# Mutating a minibinder against Tn916 excisionase

The target is the excisionase of transposon Tn916, from Streptococcus agalactiae serotype V.

Target sequence: MKQTDIPIWERYTLTIEEASKYFRIGENKLRRLAEENKNANWLIMNGNRIQIKRKQFEKIIDTLDAI

Starting binder sequence: SELEARIFEIAFNMLFPQDPDKFEALLRELVRLAKEHPEYRRRIISLSRRAMKHRVSVWESQAAESDSPKEKKKLLRFAKELERRANRLLRQLQ

Computed backbone of the complex, before any changes:
């Protein structure tokens, strides 16, 4: 077990892979959305890594009711 | 479905435009798709209205927090323009 043991639904940020599983959105689609919206408040760009702010992205999905 | 994915991507991108012209360009694409694929008409109307209300709310909130009278006026104009132009386009689907 990893020392964090923080469930995905409790994490502040998610990697693309984690967000794909949590939100059921394809990884390639998430990367495309991130590239098209680099300065959005739901993203953290750590060098080459994309991290998604879980709560902020949840609000976006809820806005569209897309899942 | 490939079409459902495309519709979602356009609606998602409609949450972030910096001005009403960019929002309208995306909405025109969704309106075109709704005309070509009537089975998605209701879904497209719902997504478009949710995105419009979101952008309006964002610009109104930014205007309320701005220290610049010029920026406040611009943002409030953006919100009014967006709502008027989006409703006009969506009436084509009613």
């Amino acid at each position: 077990m990893k020392q964090t043991d923080i469930p995905i639904w409790e994490r502040y940020t998610l990697t693309i892979e984690e967000a794909s599983k949590y939100f059921r959105i394809g990884e390639n689609k998430l990367r495309r959305l991130a590239e098209e919206n680099k300065n959005a408040n739901w993203l953290i760009m750590n060098g080459n890594r994309i991290q998604i702010k879980r709560k902020q992205f949840e609000k976006i999905i809820d806005t569209l009711d897309a899942i | 479905s490939e079409l459902e994915a495309r519709i979602f991507e356009i609606a998602f991108n409609m949450l972030f435009p910096q001005d009403p012209d960019k929002f309208e360009a995306l909405l025109r694409e969704l309106v075109r798709l709704a005309k070509e694929h009537p089975e998605y008409r209701r879904r497209i109307i719902s997504l478009s209205r949710r995105a419009m209300k979101h952008r309006v709310s964002v610009w109104e909130s930014q205007a309320a927090e701005s220290d610049s009278p010029k920026e406040k006026k611009k943002l409030l104009r953006f919100a009014k323009e967006l709502e008027r132009r989006a409703n006009r386009l969506l009436r084509q689907l009613q």

All structures and effects on binding described here are computed, not measured.

## 1. F8W and N13E

Both mutations lie in helix 1 of the starting binder, which has no reliable placement on the target and so no contacts to assign. In the prediction, the pair appears to boost binding greatly, and this variant becomes the current lead.

Trp8 rests against target Leu64, and Glu13 forms salt bridges with target Lys29 and Arg32. An acid facing these basic residues plausibly helps orient the helix, though either mutation could contribute.

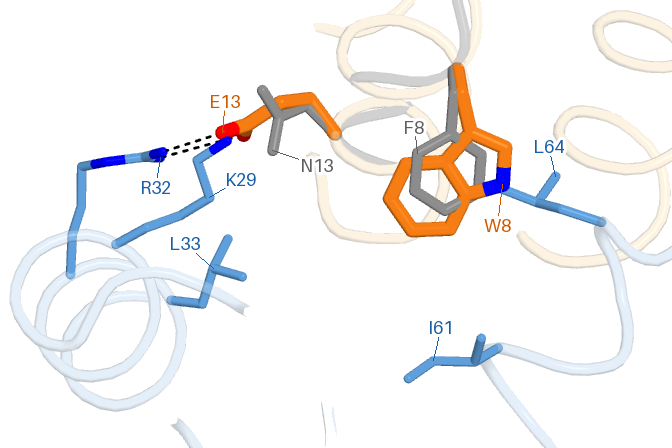
F8W and N13E near target Lys29, Arg32 and Leu64, with the old binder overlaid on the new pose, old side chains gray, new ones orange and target residues blue. In every panel, a dashed line is a polar contact in that particular model; the description keeps to bonds found in a majority of the models.

## 2. A11Q and R50E

Binder Ala11, in helix 1, touches target Leu64, while Arg50, in helix 3, lies against target Thr63 and Ala66. With these mutations, predicted binding suffers badly.

The binder no longer docks convincingly. Glutamine may crowd the leucine, or glutamate may be unwelcome near the target's C-terminus.

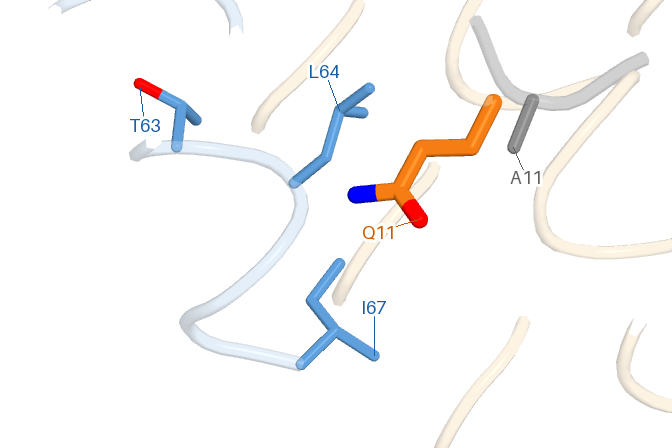
A11Q beside target Thr63, Leu64 and Ile67.

## 3. F12L and E13W

In helix 1, Phe12 nestles among target Ile25, Lys29, Leu33, Phe57 and Ile61, next to the Glu13 salt bridges. Modelled affinity falls far below that of the current lead.

Leu12 reaches target Ile25, Ile61 and Leu64, while Trp13 covers target Ile25, Lys29 and Leu33. Binder Glu9 takes over the bridge to Lys29, but that probably cannot repay the loss of both the Phe12 ring and the pairing with target Arg32.

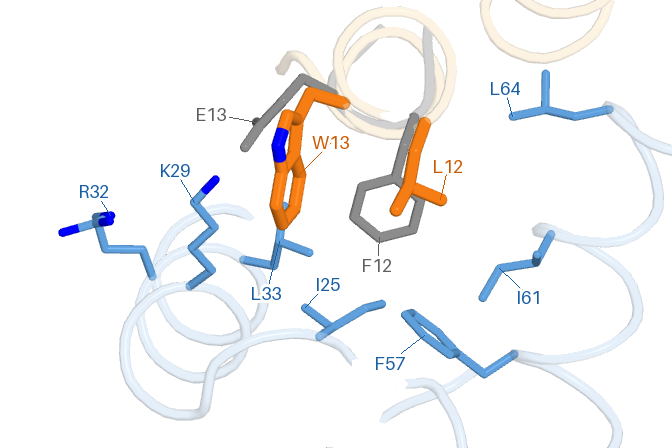
F12L and E13W among target Ile25, Lys29, Arg32, Leu33 and Phe57.

## 4. F16R and H54F

Phe16, in the loop after helix 1, sits against target Leu33, Trp42, Phe57 and Ile60; His54, in helix 3, meets target Ile60 and Thr63. The pair is worth a look because it is predicted to impair binding severely.

No dependable complex emerges. A charged arginine is probably a poor match for that hydrophobic patch, although H54F may share the blame.

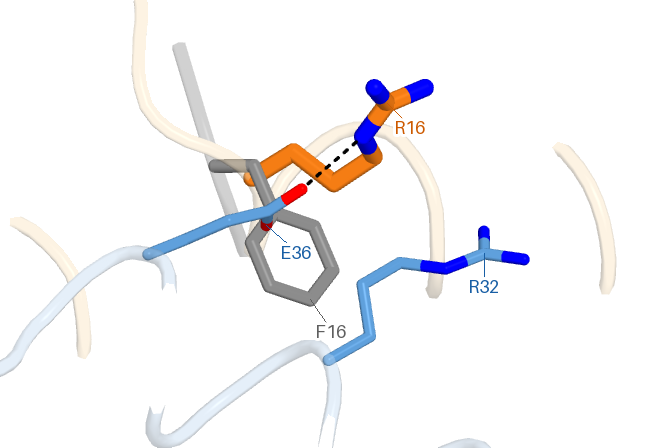
F16R near target Arg32 and Glu36, with the old binder overlaid on the new pose.

## 5. F16V, R50E and K53R

Phe16 occupies the patch by target Trp42, Arg50 touches target Thr63 and Ala66, and Lys53 in helix 3 has no lasting partner. In the model, this variant engages the target far less strongly than the current lead.

The binder shifts, leaving Val16 against target Arg32 and Glu36 and pulling Phe12 off target Phe57 and Ile61. Glu50 keeps only Thr63, and Arg53 stays free. Valine may be too short to hold the loop in place.

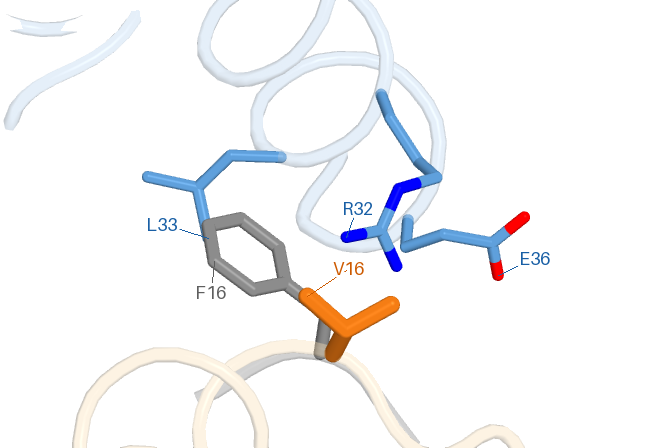
F16V near target Arg32, Leu33 and Glu36, with the old binder overlaid on the new pose.

## 6. L15I and F16A

Leu15 ends helix 1 and contacts target Ile60, Thr63 and Leu64, beside the patch that Phe16 covers. These mutations likely make a much looser binder, according to the prediction.

Its position becomes uncertain. Alanine presumably leaves the patch uncovered, and branched isoleucine may fit the helix less well.

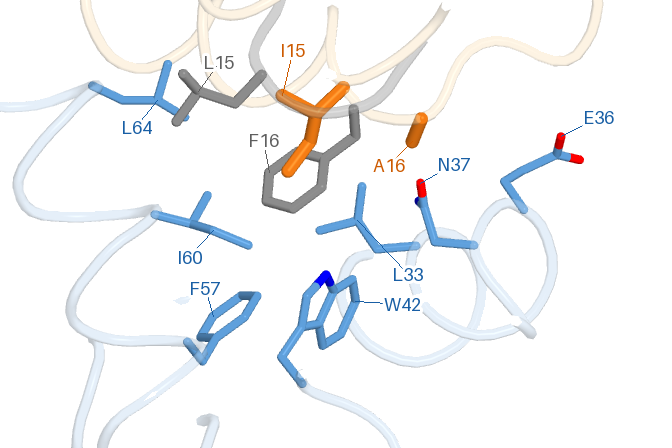
L15I and F16A with target Leu33, Trp42, Phe57, Ile60 and Leu64.

## 7. F12W and F16K

Binder Phe12 and Phe16 both touch target Leu33 and Phe57. Replacing them appears to compromise predicted binding severely.

The model cannot place this variant with confidence. Tryptophan may be too bulky at position 12, while lysine brings charge to a nonpolar surface.

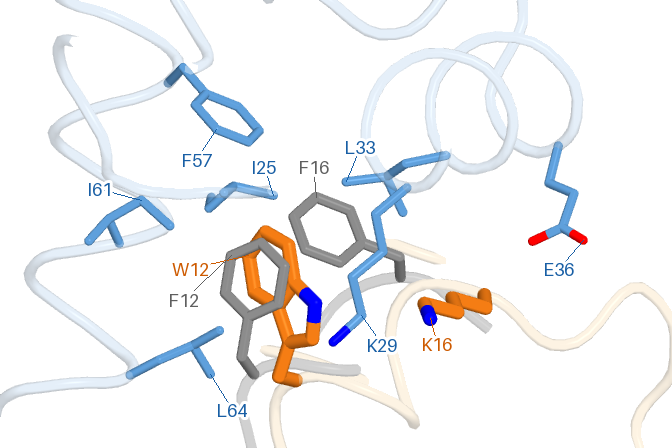
F12W and F16K with target Ile25, Leu33, Glu36 and Phe57.

## 8. A11M, R50E and H54N

Ala11 touches target Leu64, while Arg50 and His54 line up along target Ile60, Thr63 and Ala66. Here computed binding suffers heavily.

No trustworthy arrangement remains. Methionine could crowd helix 1 away from the target just as the shorter side chains loosen helix 3.

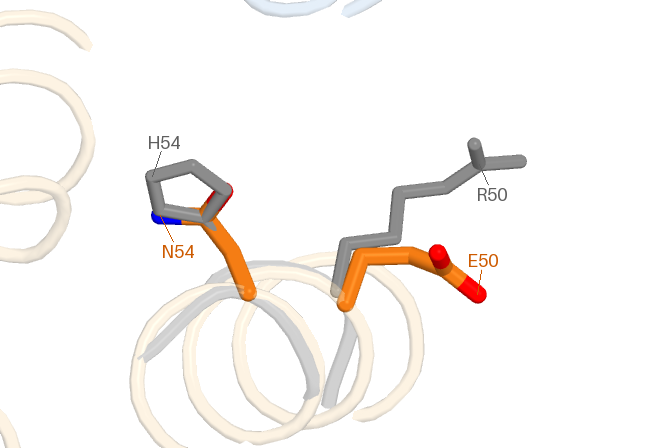
R50E and H54N, with the old binder overlaid on the new pose and no target residue near enough to draw.

## 9. W8F, E13D and E60K

Trp8 contacts target Leu64, Glu13 bridges target Lys29 and Arg32, and binder Glu60 in helix 3 makes no stable contact. Predicted affinity roughly matches that of the current lead, which is retained.

Phe8 still touches Leu64. Asp13 bridges only Lys29, joined by binder Glu9, and Phe12 loses target Phe57 and Ile61. Since the original phenylalanine serves here, the acid at position 13 may explain much of the first gain, though E60K clouds the comparison.

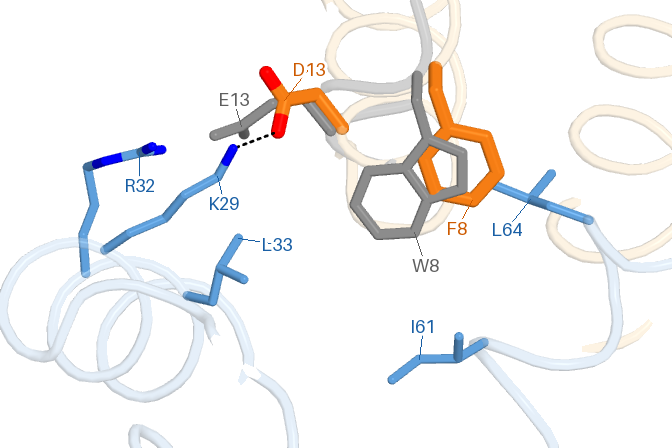
W8F and E13D near target Lys29, Arg32 and Leu64.

## 10. W8V, F12I and R50M

Trp8 lies on target Leu64, Phe12 in the hollow around target Leu33 and Phe57, and Arg50 by target Thr63 and Ala66. This set deserves attention because it sharply impairs modelled binding.

Val8 makes no lasting contact, and Ile12 reaches only target Ile61 and Leu64. Met50 finds target Leu64, Ala66 and Ile67, but that apparently cannot offset trading aromatic rings for small, branched side chains.

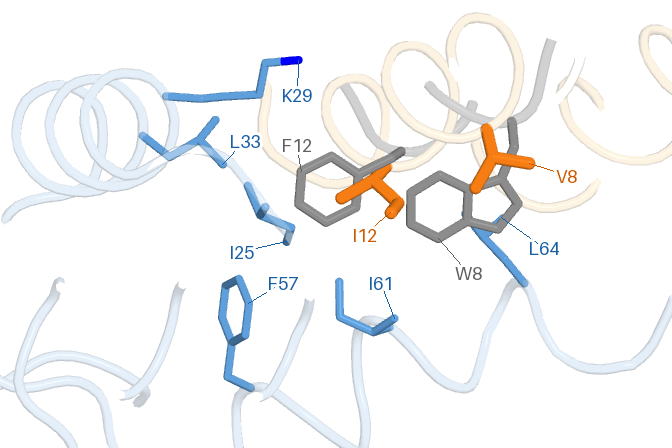
W8V and F12I with target Ile25, Leu33, Phe57, Ile61 and Leu64.

## 11. E39R and L47M

Both sites are in helix 3, where Glu39 has no regular target partner and Leu47 touches target Leu64. The variant is predicted to engage the target slightly more strongly, and both mutations pass into the current lead.

Met47 keeps the Leu64 contact, and Arg39 gains none. Flexible methionine may fit a little more snugly, but the contacts do not explain the gain.

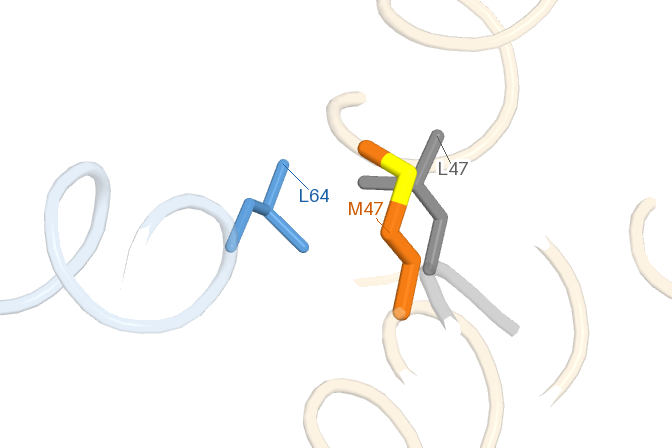
L47M beside target Leu64.

## 12. W8I and F16S

In the current lead, Trp8 only grazes target Ile61, Leu64 and Asp65, while Phe16 covers its patch and makes a backbone hydrogen bond to target Asn37. The mutations are expected to give a far looser binder.

The binder slides: Ile8 meets target Ile67, Ser16 hydrogen-bonds to target Glu36, and Phe12 leaves target Phe57 and Ile61. A polar contact seems a poor substitute for burying a ring.

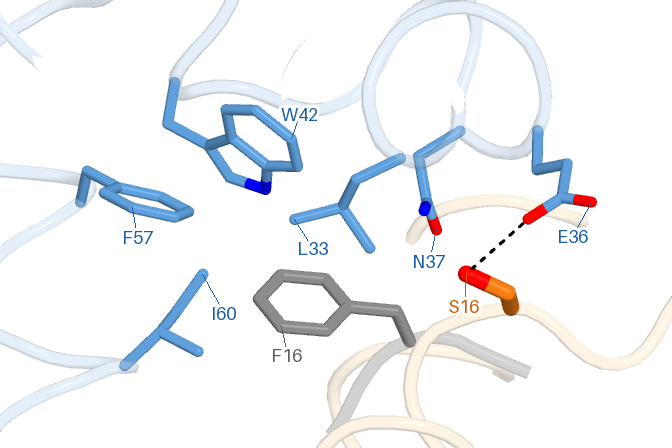
F16S with target Leu33, Glu36, Asn37, Trp42 and Phe57.

## 13. R50E and H54N

Arg50 lies along target Thr63, Ala66 and Ile67, hydrogen-bonding to the backbone of the latter two, and His54 touches target Ile60. By the calculation, the pair appears to compromise binding badly.

Docking becomes unreliable even with helix 1 unchanged, suggesting that helix 3 provides real support. Glutamate cannot donate the hydrogen bonds that arginine does.

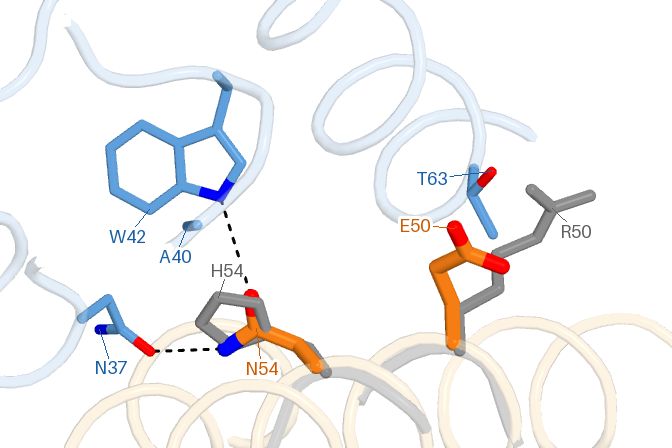
R50E and H54N near target Asn37, Ala40, Trp42 and Thr63, with the old binder overlaid on the new pose.

## 14. W8Y and E13D

Trp8 brushes the surface around target Leu64, and Glu13 pairs with target Lys29 and Arg32. Predicted binding is essentially unaffected, and the current lead stays.

Tyr8 rests on Leu64 and Asp13 bridges Lys29. The binder's loop loses hydrogen bonds to target Glu36 and Asn37, and Phe12 loses target Phe57, yet an aromatic residue and an acid seem sufficient at these positions.

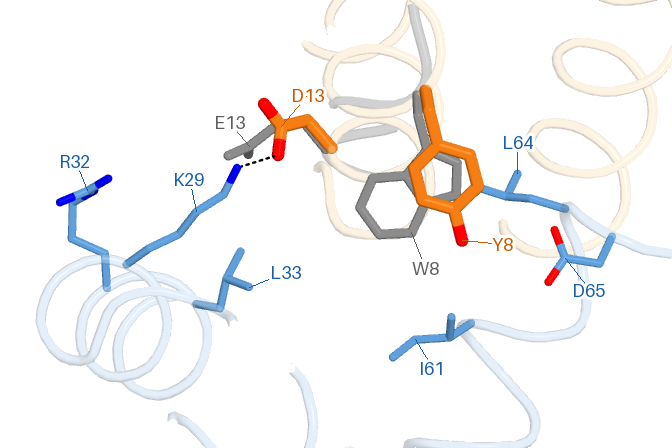
W8Y and E13D near target Lys29, Arg32, Leu64 and Asp65.

## 15. D19N, D67K and E83R

Binder Asp19 and Asp67 lie in loops and Glu83 in helix 4, none in sustained contact with the target. Computed affinity rises slightly, and this variant becomes the current lead.

The new side chains find no partners either, so direct contacts leave the gain unexplained.

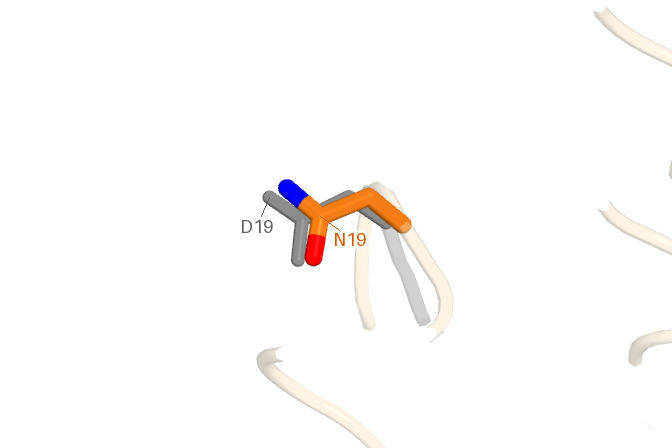
D19N, with no target residue near enough to draw.

## 16. W8F, F16L and H54L

Trp8 touches target Leu64, Phe16 the patch by target Trp42, and His54 target Ile60. The combination is instructive because it greatly impairs predicted binding.

The complex is no longer well defined. Phe8 is tolerated in variant 9, so suspicion falls on the leucines; hydrophobicity alone may not replace those flat rings.

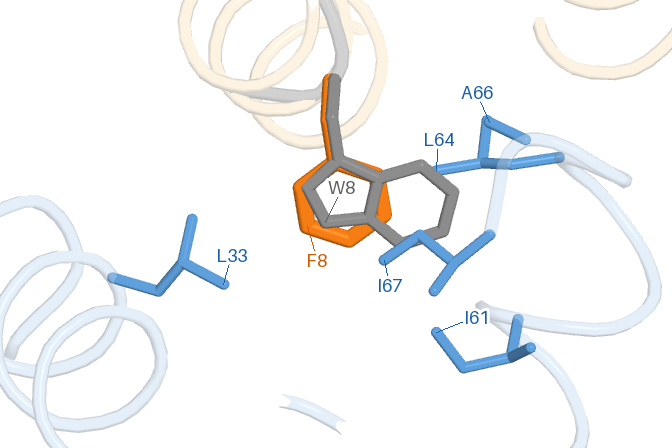
W8F near target Leu33, Ile61, Leu64 and Ile67, with the old binder overlaid on the new pose.

## 17. L15A and F16I

Leu15 and Phe16 together cover the target from Leu64 across Ile60 to Trp42. On the model's evidence, these mutations likely make a much looser binder.

It has no credible seat on the target, probably because trimming both neighbors removes too much nonpolar surface.

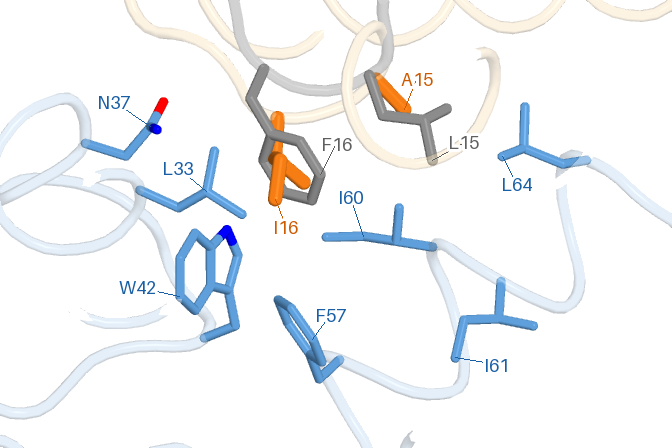
L15A and F16I with target Leu33, Trp42, Phe57, Ile60 and Leu64.

## 18. I10Y and F16I

Ile10, in helix 1, has no consistent target contact, whereas Phe16 meets target Leu33, Trp42, Phe57 and Ile60. The pair appears to weaken computed binding drastically.

Placement is again uncertain. Losing the Phe16 ring is the likelier cause, though Tyr10 could disturb the binder itself.

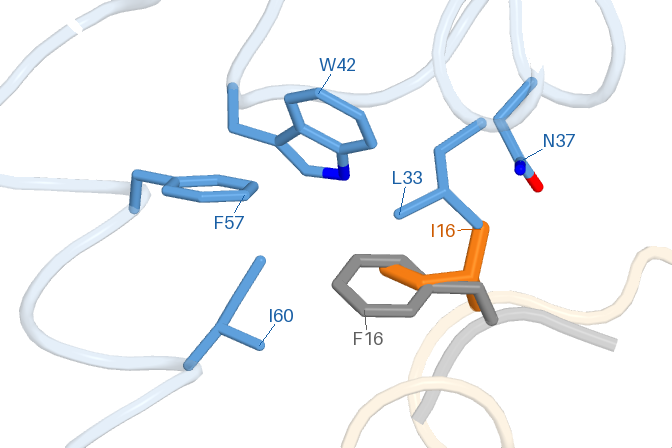
F16I among target Leu33, Asn37, Trp42, Phe57 and Ile60.

## 19. L15V, R50W and H54T

Leu15 contacts target Ile60, Thr63 and Leu64, and His54 shares Ile60. Arg50 touches target Thr63 and Ala66 and hydrogen-bonds to the Leu64 backbone. In the prediction, these mutations appear to compromise binding heavily.

Trp50 spreads over target Ile60, Thr63, Leu64 and Ile67, but Val15 loses Thr63 and Thr54 disengages. Binder Ala11 leaves Leu64, and Phe12 leaves target Phe57 and Ile61, so the new packing may come at the expense of the central fit.

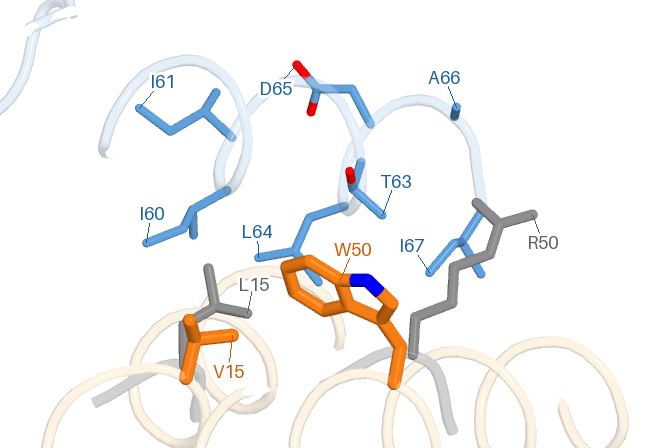
L15V and R50W with target Ile60, Thr63, Leu64 and Ile67.

## The final design and what the target wants

The best design is variant 15, carrying F8W, N13E, D19N, E39R, L47M, D67K and E83R. It is predicted to bind far better than the start, with moderate confidence in the interface.

Final sequence: SELEARIWEIAFEMLFPQNPDKFEALLRELVRLAKEHPRYRRRIISMSRRAMKHRVSVWESQAAESKSPKEKKKLLRFAKELRRRANRLLRQLQ

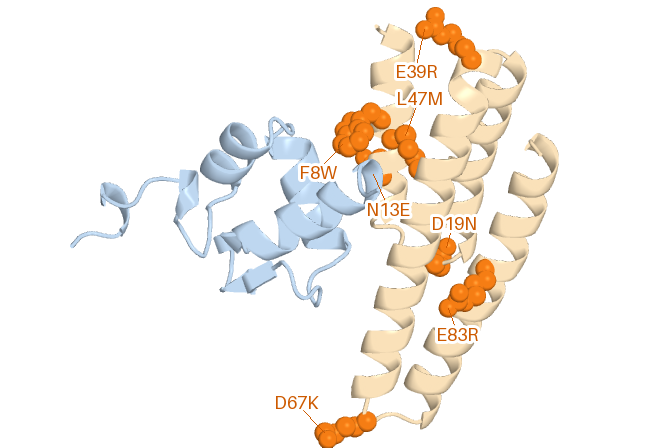
The final complex, with the target pale blue, the binder pale orange and side chains that differ from the start as orange spheres.

The predictions favor phenylalanine at binder positions 12 and 16, covering the hydrophobic surface around target Leu33, Trp42, Phe57 and Ile61. Beside them, they favor an acid at 13, either glutamate or aspartate, facing target Lys29. Target Leu64 is best surrounded by a small Ala11, Leu15, methionine or leucine at 47, and an aromatic residue at 8, where tryptophan, phenylalanine and tyrosine all serve. At the edges, Gln18 hydrogen-bonds to the backbone of target Glu36, while Arg50 and His54 hold the target's C-terminal stretch.

The predictions argue against replacing either central phenylalanine, even with another hydrophobic residue, and against enlarging Ala11, trimming Leu15, or giving up Arg50 or His54. Those mutations all come in combinations, so their individual costs are inferred, with the most consistent case being for keeping Phe16.